Scientist: The target is a flavin reductase family protein from Solirubrobacterales: MTAENAHDTPLRPLEPSAFRDVIGHFASGVTVITTALDGALHGTTASAVSSLSLEPPMLLIAMNRSSATGQAVLRSGAFAVNILGEGDDELARRFAAKGDDKFDGVGVEIGDHGQPLLVDALAQLVCRVTQQVEAATHVVFFAAVHEATARPGAPLAYYRGKFGRLSFD

The starting minibinder is: SSEELEQDLAFIYQQMLRPILRGLAAAMQRGEATQEVIEEYLRRLDRLEEFLQELIEEALAAEEANQ

Backbone model:
Amino acid sequence: MTAENAHDTPLRPLEPSAFRDVIGHFASGVTVITTALDGALHGTTASAVSSLSLEPPMLLIAMNRSSATGQAVLRSGAFAVNILGEGDDELARRFAAKGDDKFDGVGVEIGDHGQPLLVDALAQLVCRVTQQVEAATHVVFFAAVHEATARPGAPLAYYRGKFGRLSFD
Amino acid sequence: SSEELEQDLAFIYQQMLRPILRGLAAAMQRGEATQEVIEEYLRRLDRLEEFLQELIEEALAAEEANQ
């Protein structure tokens, strides 16, 4: 048996472009974080959401400190998680882009705690921040979930630069 | 196009962000999220930002080479 050089070769960091290509084979759902501050609406596609507790219902998100939506959440203390459904790909692109007109022509309903809810989304979670911790580049928000609604439909998926839909037999 | 590139990078960023958040959430659920543990996850977020900047620089260089 020869193990020559296979175990002695130093691991090199994966090249960023190779990593980008490989990780892009990972299908994912699409979410939009929304909040309101001082009469203005803010929103951005694709903060990762993690369940923290089911009883009481809690979750966490992280947002880049450069995000206008993240800065608005720091001040407002509230946000909604909007899970996008099939057919919402333009909505996803709109909130992923930079710009001041993201909400033009977008159906919005204001929740009981002031969070804007995207009417066309598959599901909405109404959240109130209970705690945050700040890194140099990010803020992690811990939040209580006060309402959760969903409608019939399939989630919007993202895979290798394309939006798609999940299909089940 | 640069708009499609930005969208791709944003989604890749979210895929890398998810395990960091899931790890922190799991540590908190287990009662193991000391200040030191929380700070380690925050450092991972900062390193993710550095990695994203490398991806952006490489992608821009590739676009210039194709002109």

Colleague: Every structure and binding effect here comes from computational prediction, not measurement.

Scientist: Binder Leu21 lies against target Ala48 and Leu60 through Ala62, and binder Met28 against target Leu52 and Phe142. Rate Leu21Met+Met28Trp as positive, negative, or null for affinity.

Colleague: Positive, by prediction, so this becomes the baseline. Met21 trades target Ala48 for Val140, and Trp28 adds target Met58. The pair probably fills this hydrophobic surface better, though neither can be credited alone.

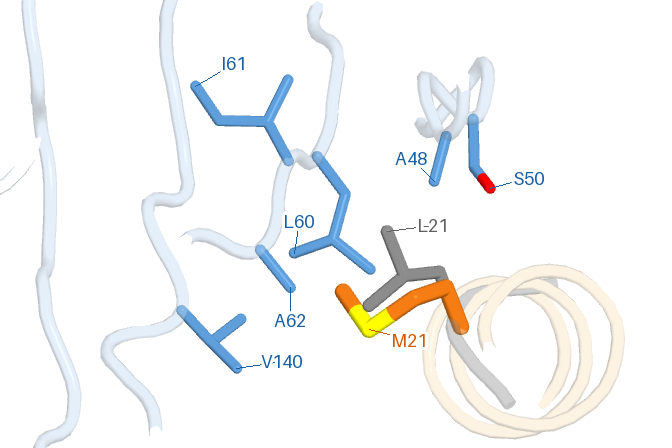
Leu21Met, with the old side chain gray, the new one orange, and target residues including Leu60, Ala62 and Val140 blue. The close-ups each come from a single predicted structure, whose polar contacts are dashed; the text counts only contacts that most of the models share.

Scientist: Binder Gln14 and Gln29 hydrogen-bond to the target backbone at Ala48 and Leu52, respectively. Is Gln14Met+Gln29Arg deleterious to binding?

Colleague: Yes, it is predicted to be, so the baseline stays. Arg29 bonds to target Ser51's backbone instead, while Met14 keeps its packing but loses its bond, which may be the cost.

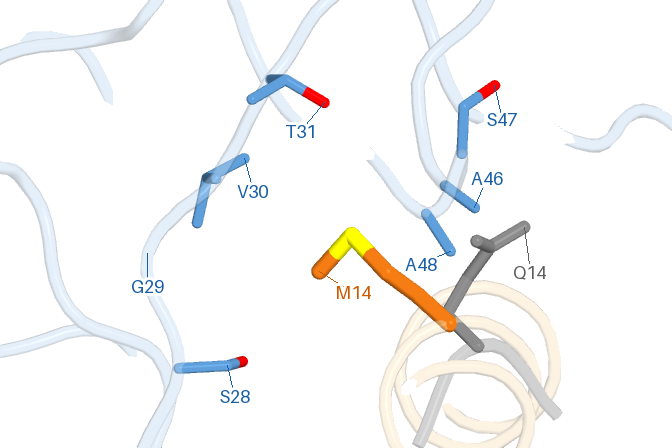
Gln14Met beside target Ala46, Ser47 and Ala48.

Scientist: Binder Phe11 contacts target Val30, Tyr158 and Phe163; binder Glu49 bonds to target Asn64 and touches Thr137. True or false: Phe11His+Glu49Leu would boost affinity.

Colleague: False; predicted affinity falls, and the mutant is dropped. The binder shifts, His11 has no stable partner, and Leu49 only grazes target His138. Losing either the hydrophobic packing or the hydrogen bond could be responsible.

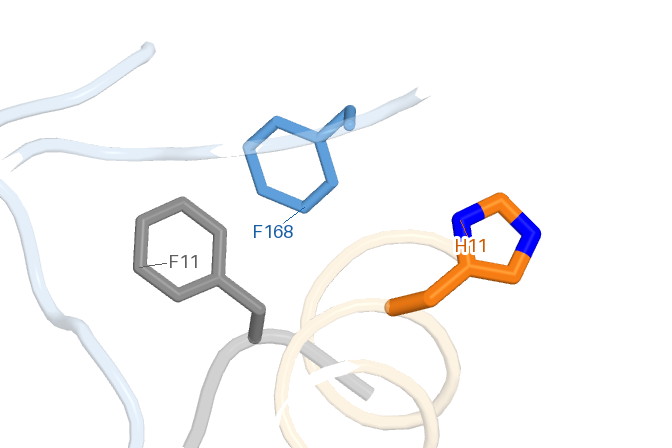
Phe11His near target Phe168, with the old binder overlaid on the new pose.

Scientist: Binder Tyr13 touches and hydrogen-bonds to target His138, while binder Ala25 skims target Ser50 through Leu52 and Leu60. How would you rate Tyr13Phe+Ala25Leu?

Colleague: Strongly negative in the prediction, and rejected. The binder cannot be placed reliably, so there are no contacts to interpret. Crowding by leucine and loss of the tyrosine hydroxyl are only guesses.

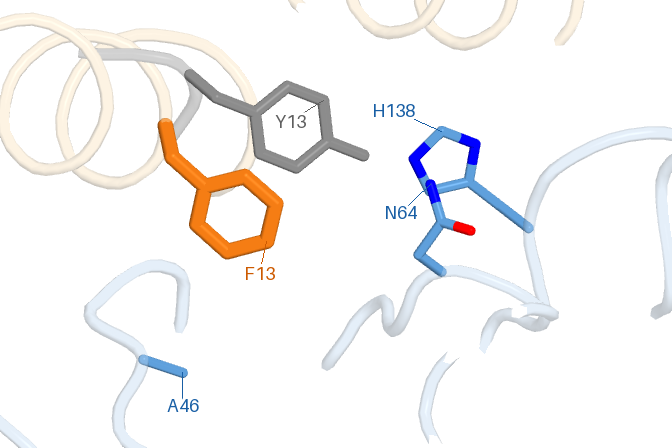
Tyr13Phe overlaid on the earlier pose, near target Ala46, Asn64 and His138.

Scientist: Binder Met16 rests on target Phe19. Is Met16Leu deleterious?

Colleague: No, it is modelled as neutral, and Met16 stays. Leucine also reaches Phe19, so either hydrophobic side chain seems adequate.

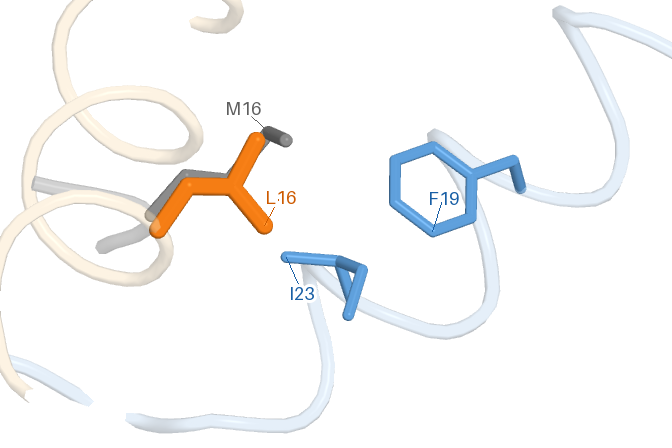
Met16Leu beside target Phe19 and Ile23.

Scientist: Binder Leu17 contacts target Ala48 and Ala62. True or false: Leu17Arg would raise affinity.

Colleague: True, computed affinity rises, and Arg17 enters the baseline. It still touches Ala62 and now hydrogen-bonds to its backbone. Arginine's long stem and polar tip plausibly serve both purposes.

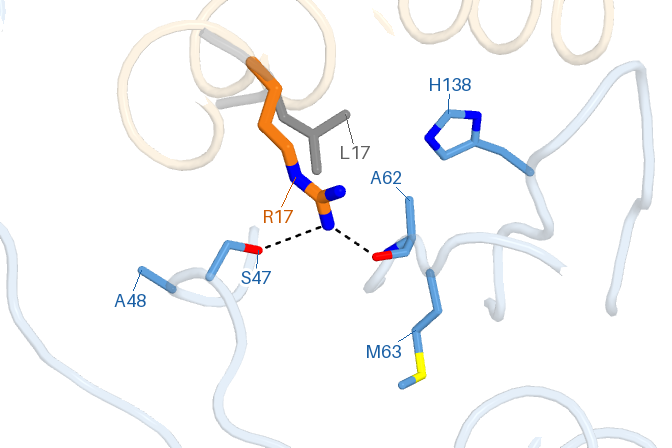
Leu17Arg near target Ala48, Ala62 and His138.

Scientist: Binder Glu49 bonds to target Asn64, and binder Phe51 leans on target Phe19. Rate Glu49Met+Phe51Asp.

Colleague: Null for predicted affinity, so neither is kept. Both new residues lack steady target contacts, suggesting that the old interactions contribute little here.

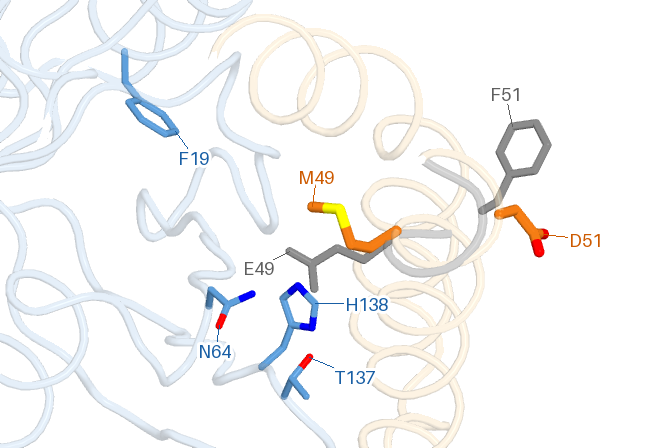
Glu49Met+Phe51Asp with target Phe19, Asn64, Thr137 and His138.

Scientist: Binder Ile12 meets target Arg20 and Ile23, while binder Arg43 brushes target Ala136. Does Ile12Thr+Arg43Asn harm binding?

Colleague: No, the prediction is neutral, and the baseline holds. Thr12 retains only Ile23, and Asn43 stays marginal. The lost contact with Arg20 appears dispensable.

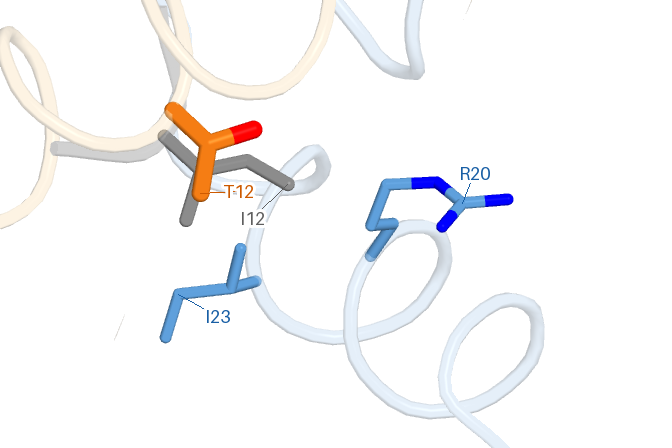
Ile12Thr beside target Arg20 and Ile23.

Scientist: True or false: Ile12Leu, at that same contact with target Arg20 and Ile23, would boost affinity.

Colleague: False; expected affinity stays level, and Ile12 remains. Leucine keeps both contacts, presumably because it is so similar in size and chemistry.

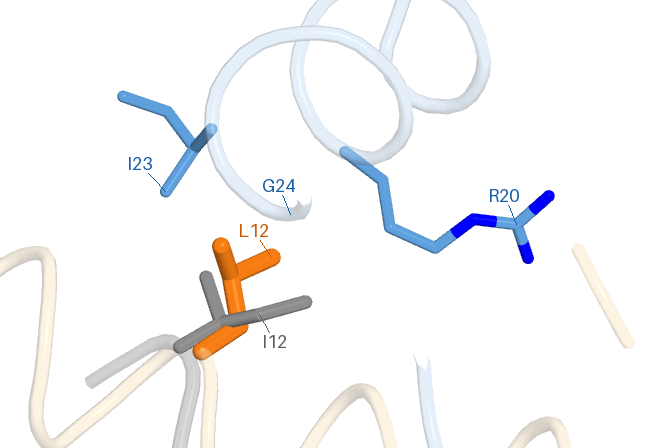
Ile12Leu beside target Arg20, Ile23 and Gly24.

Scientist: In this baseline, binder Met16 rests on target Ile23. How does Met16Leu rate here?

Colleague: Null again by prediction, and not adopted. Leu16 preserves that contact, apparently another even hydrophobic exchange.

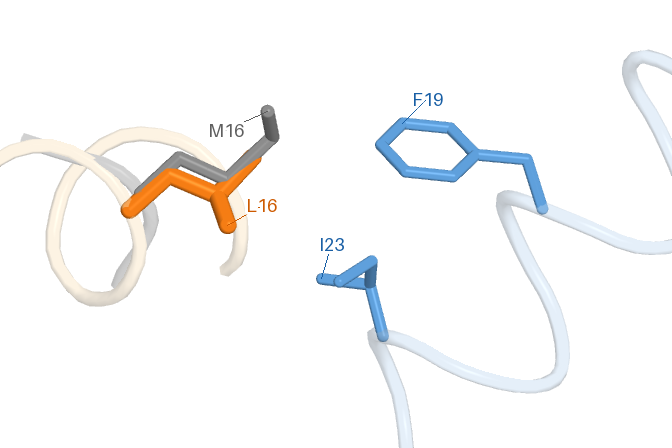
Met16Leu with target Phe19 and Ile23.

Scientist: Binder Asp8 forms a salt bridge with target Arg20 and hydrogen bonds with target Tyr158 and Gly161. Binder Arg17 bonds to target Ala62. Is Asp8Phe+Arg17Ser deleterious?

Colleague: No; it is predicted to be advantageous and becomes the baseline. Phe8 lies against Tyr158, while Ser17 hardly reaches target Ala48. The binder repositions, bringing its Gln7 onto target Arg93 and Ala96, and its Ala10 onto Ala96 too. That new seating may outweigh the lost bonds.

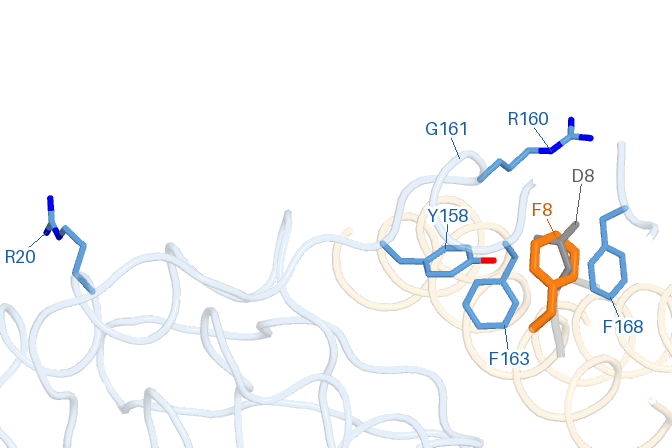
Asp8Phe near target Arg20, Tyr158 and Gly161.

Scientist: Binder Leu5 now has no consistent target contact. True or false: Leu5Phe would increase affinity.

Colleague: False; modelled affinity stays level, so Leu5 remains. Phenylalanine finds no partner either, which probably explains the indifference.

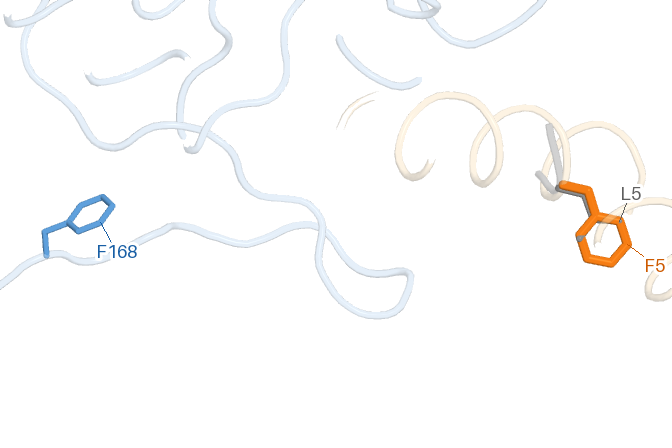
Leu5Phe with target Phe168.

Scientist: Binder Gln7 touches target Arg93 and Ala96, and binder Tyr13 now sits on target Ser47 and Ala48. Rate Gln7Glu+Tyr13Leu.

Colleague: Null, as computed, leaving the baseline unchanged. Glu7 makes a salt bridge with Arg93, but Leu13 disengages and binder Phe8 leaves target Tyr158. Gains and losses may cancel.

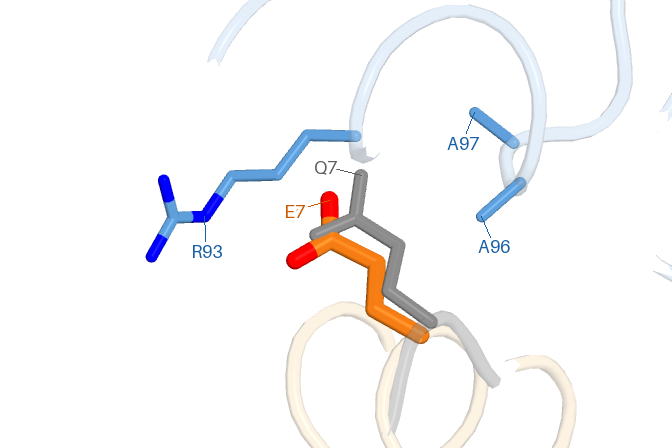
Gln7Glu beside target Arg93, Ala96 and Ala97.

Scientist: Binder Ser17 only grazes target Ala48. Is Ser17Val deleterious?

Colleague: No, it is predicted to be neutral, and serine stays. Valine settles against target Ser47 and Ala48, but the binder moves and its Gln7 and Phe8 lose packing. This looks like an exchange of comparable contacts.

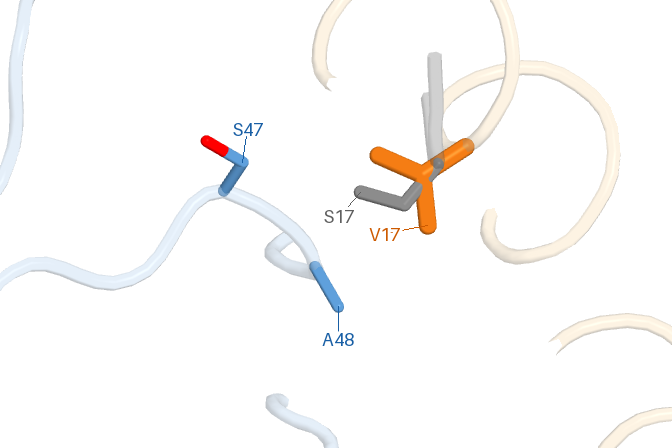
Ser17Val beside target Ser47 and Ala48.

Scientist: Binder Leu5 still lacks a steady partner. True or false: Leu5Ile would boost affinity.

Colleague: False; predicted affinity is about the same, and the substitution is set aside. Isoleucine is equally unengaged, so this position probably lies outside the present interface.

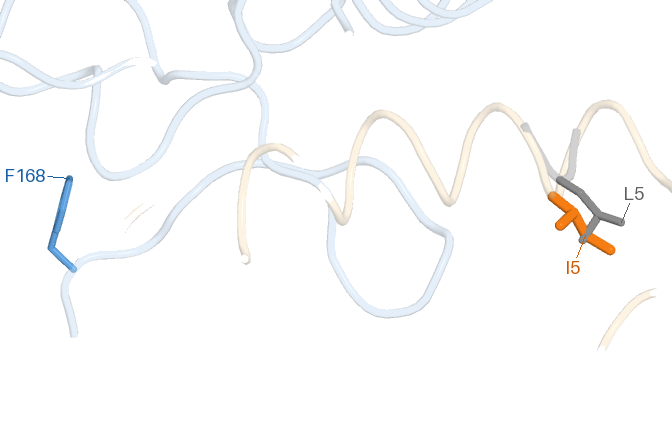
Leu5Ile with target Phe168.

Scientist: Binder Phe11 nestles among target Val30, Thr45, Ala92, Ala96, Tyr158 and Phe163. Binder Leu42 contacts target Ala135, His138 and Val140. Rate Phe11His+Leu42Tyr.

Colleague: Strongly negative for predicted affinity, so the baseline stands. In a shifted pose, His11 keeps only Val30 and Tyr158, although Tyr42 gains bonds to the target backbone at Val133 and Val140. Polar histidine probably suits the hydrophobic pocket poorly, and tyrosine's bulk may displace the binder. Both mutants carrying His11 fare worse, but neither isolates it.

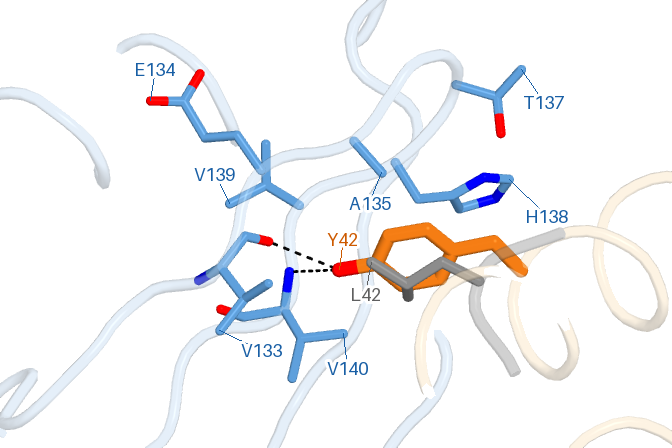
Leu42Tyr near target Val133, Ala135, His138 and Val140.

Scientist: Binder Phe8 lies against target Tyr158. Is Phe8Asp, a return to the starting residue, deleterious?

Colleague: No; it is modelled as advantageous and joins the baseline. Asp8 touches and hydrogen-bonds to Tyr158, and now forms a salt bridge with target Arg93, a likely source of the gain. This design differs from the earlier Arg17 baseline only by Arg17Ser, so the serine substitution helps without Phe8.

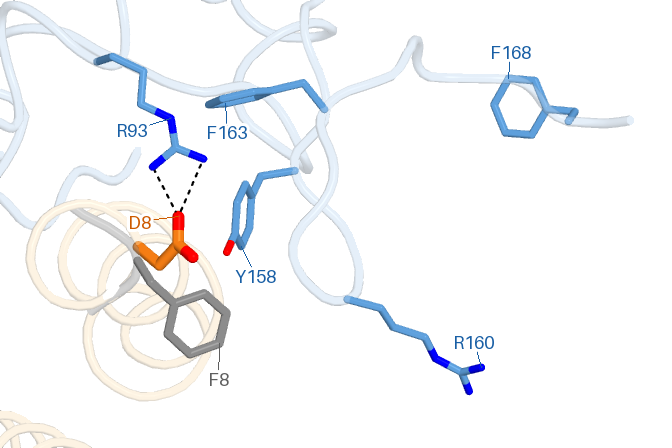
Phe8Asp near target Arg93 and Tyr158.

Scientist: Binder Ile12 now just brushes target Tyr158, and binder Leu42 rests on target His138 and Val140. True or false: Ile12Gln+Leu42Ala would boost affinity.

Colleague: True, predicted affinity goes up, and both are kept. Gln12 takes over from binder Asp8 in touching and bonding to Tyr158, while Ala42 fits against target Ala135 and His138. Binder Gln15 also gains a bond to target Phe26's backbone. Better polar pairing or a closer fit could explain it; the two substitutions are not separated.

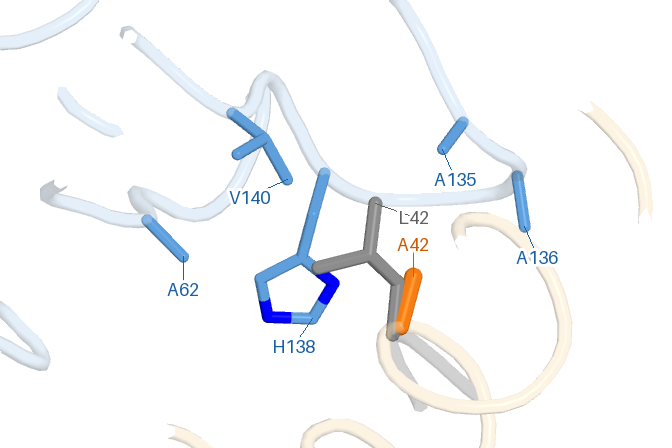
Leu42Ala near target Ala135, His138 and Val140.

Scientist: Which design ranks best overall?

Colleague: That last mutant, predicted to bind far better than the start, with a confidently modelled interface. It carries Ile12Gln+Leu17Ser+Leu21Met+Met28Trp+Leu42Ala: SSEELEQDLAFQYQQMSRPIMRGLAAAWQRGEATQEVIEEYARRLDRLEEFLQELIEEALAAEEANQ

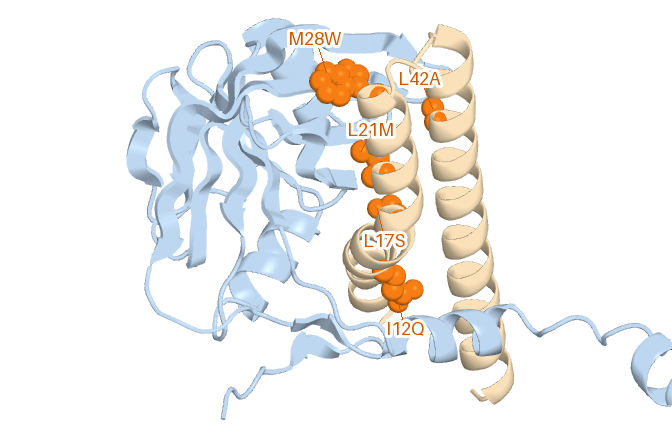
The final complex, with the target pale blue, the binder pale orange, and side chains that differ from the start as orange spheres.

Scientist: What does this target want from a binder?

Colleague: The predictions favor hydrophobic anchors along the binder's first helix: Phe11 in the pocket around target Val30, Tyr158 and Phe163, Met21 over target Leu60 through Ala62, and Trp28 against target Leu52, Met58 and Phe142.

Around those anchors, they favor polar side chains with partners. Binder Asp8 pairs with target Arg93, binder Gln12 with target Tyr158, and binder Gln14, Gln15 and Gln29 with the target backbone. Small residues suit the final pose at binder positions 17 and 42, although the evidence for Ala42 comes paired with Gln12.

Hydrophobic swaps at binder positions 5 and 16 make little predicted difference, as does giving up the contacts at 49 and 51. The predictions argue against histidine at 11, bulky replacements at 25 and 42, and replacing the glutamines at 14 and 29, with the caution that each warning rests on double substitutions.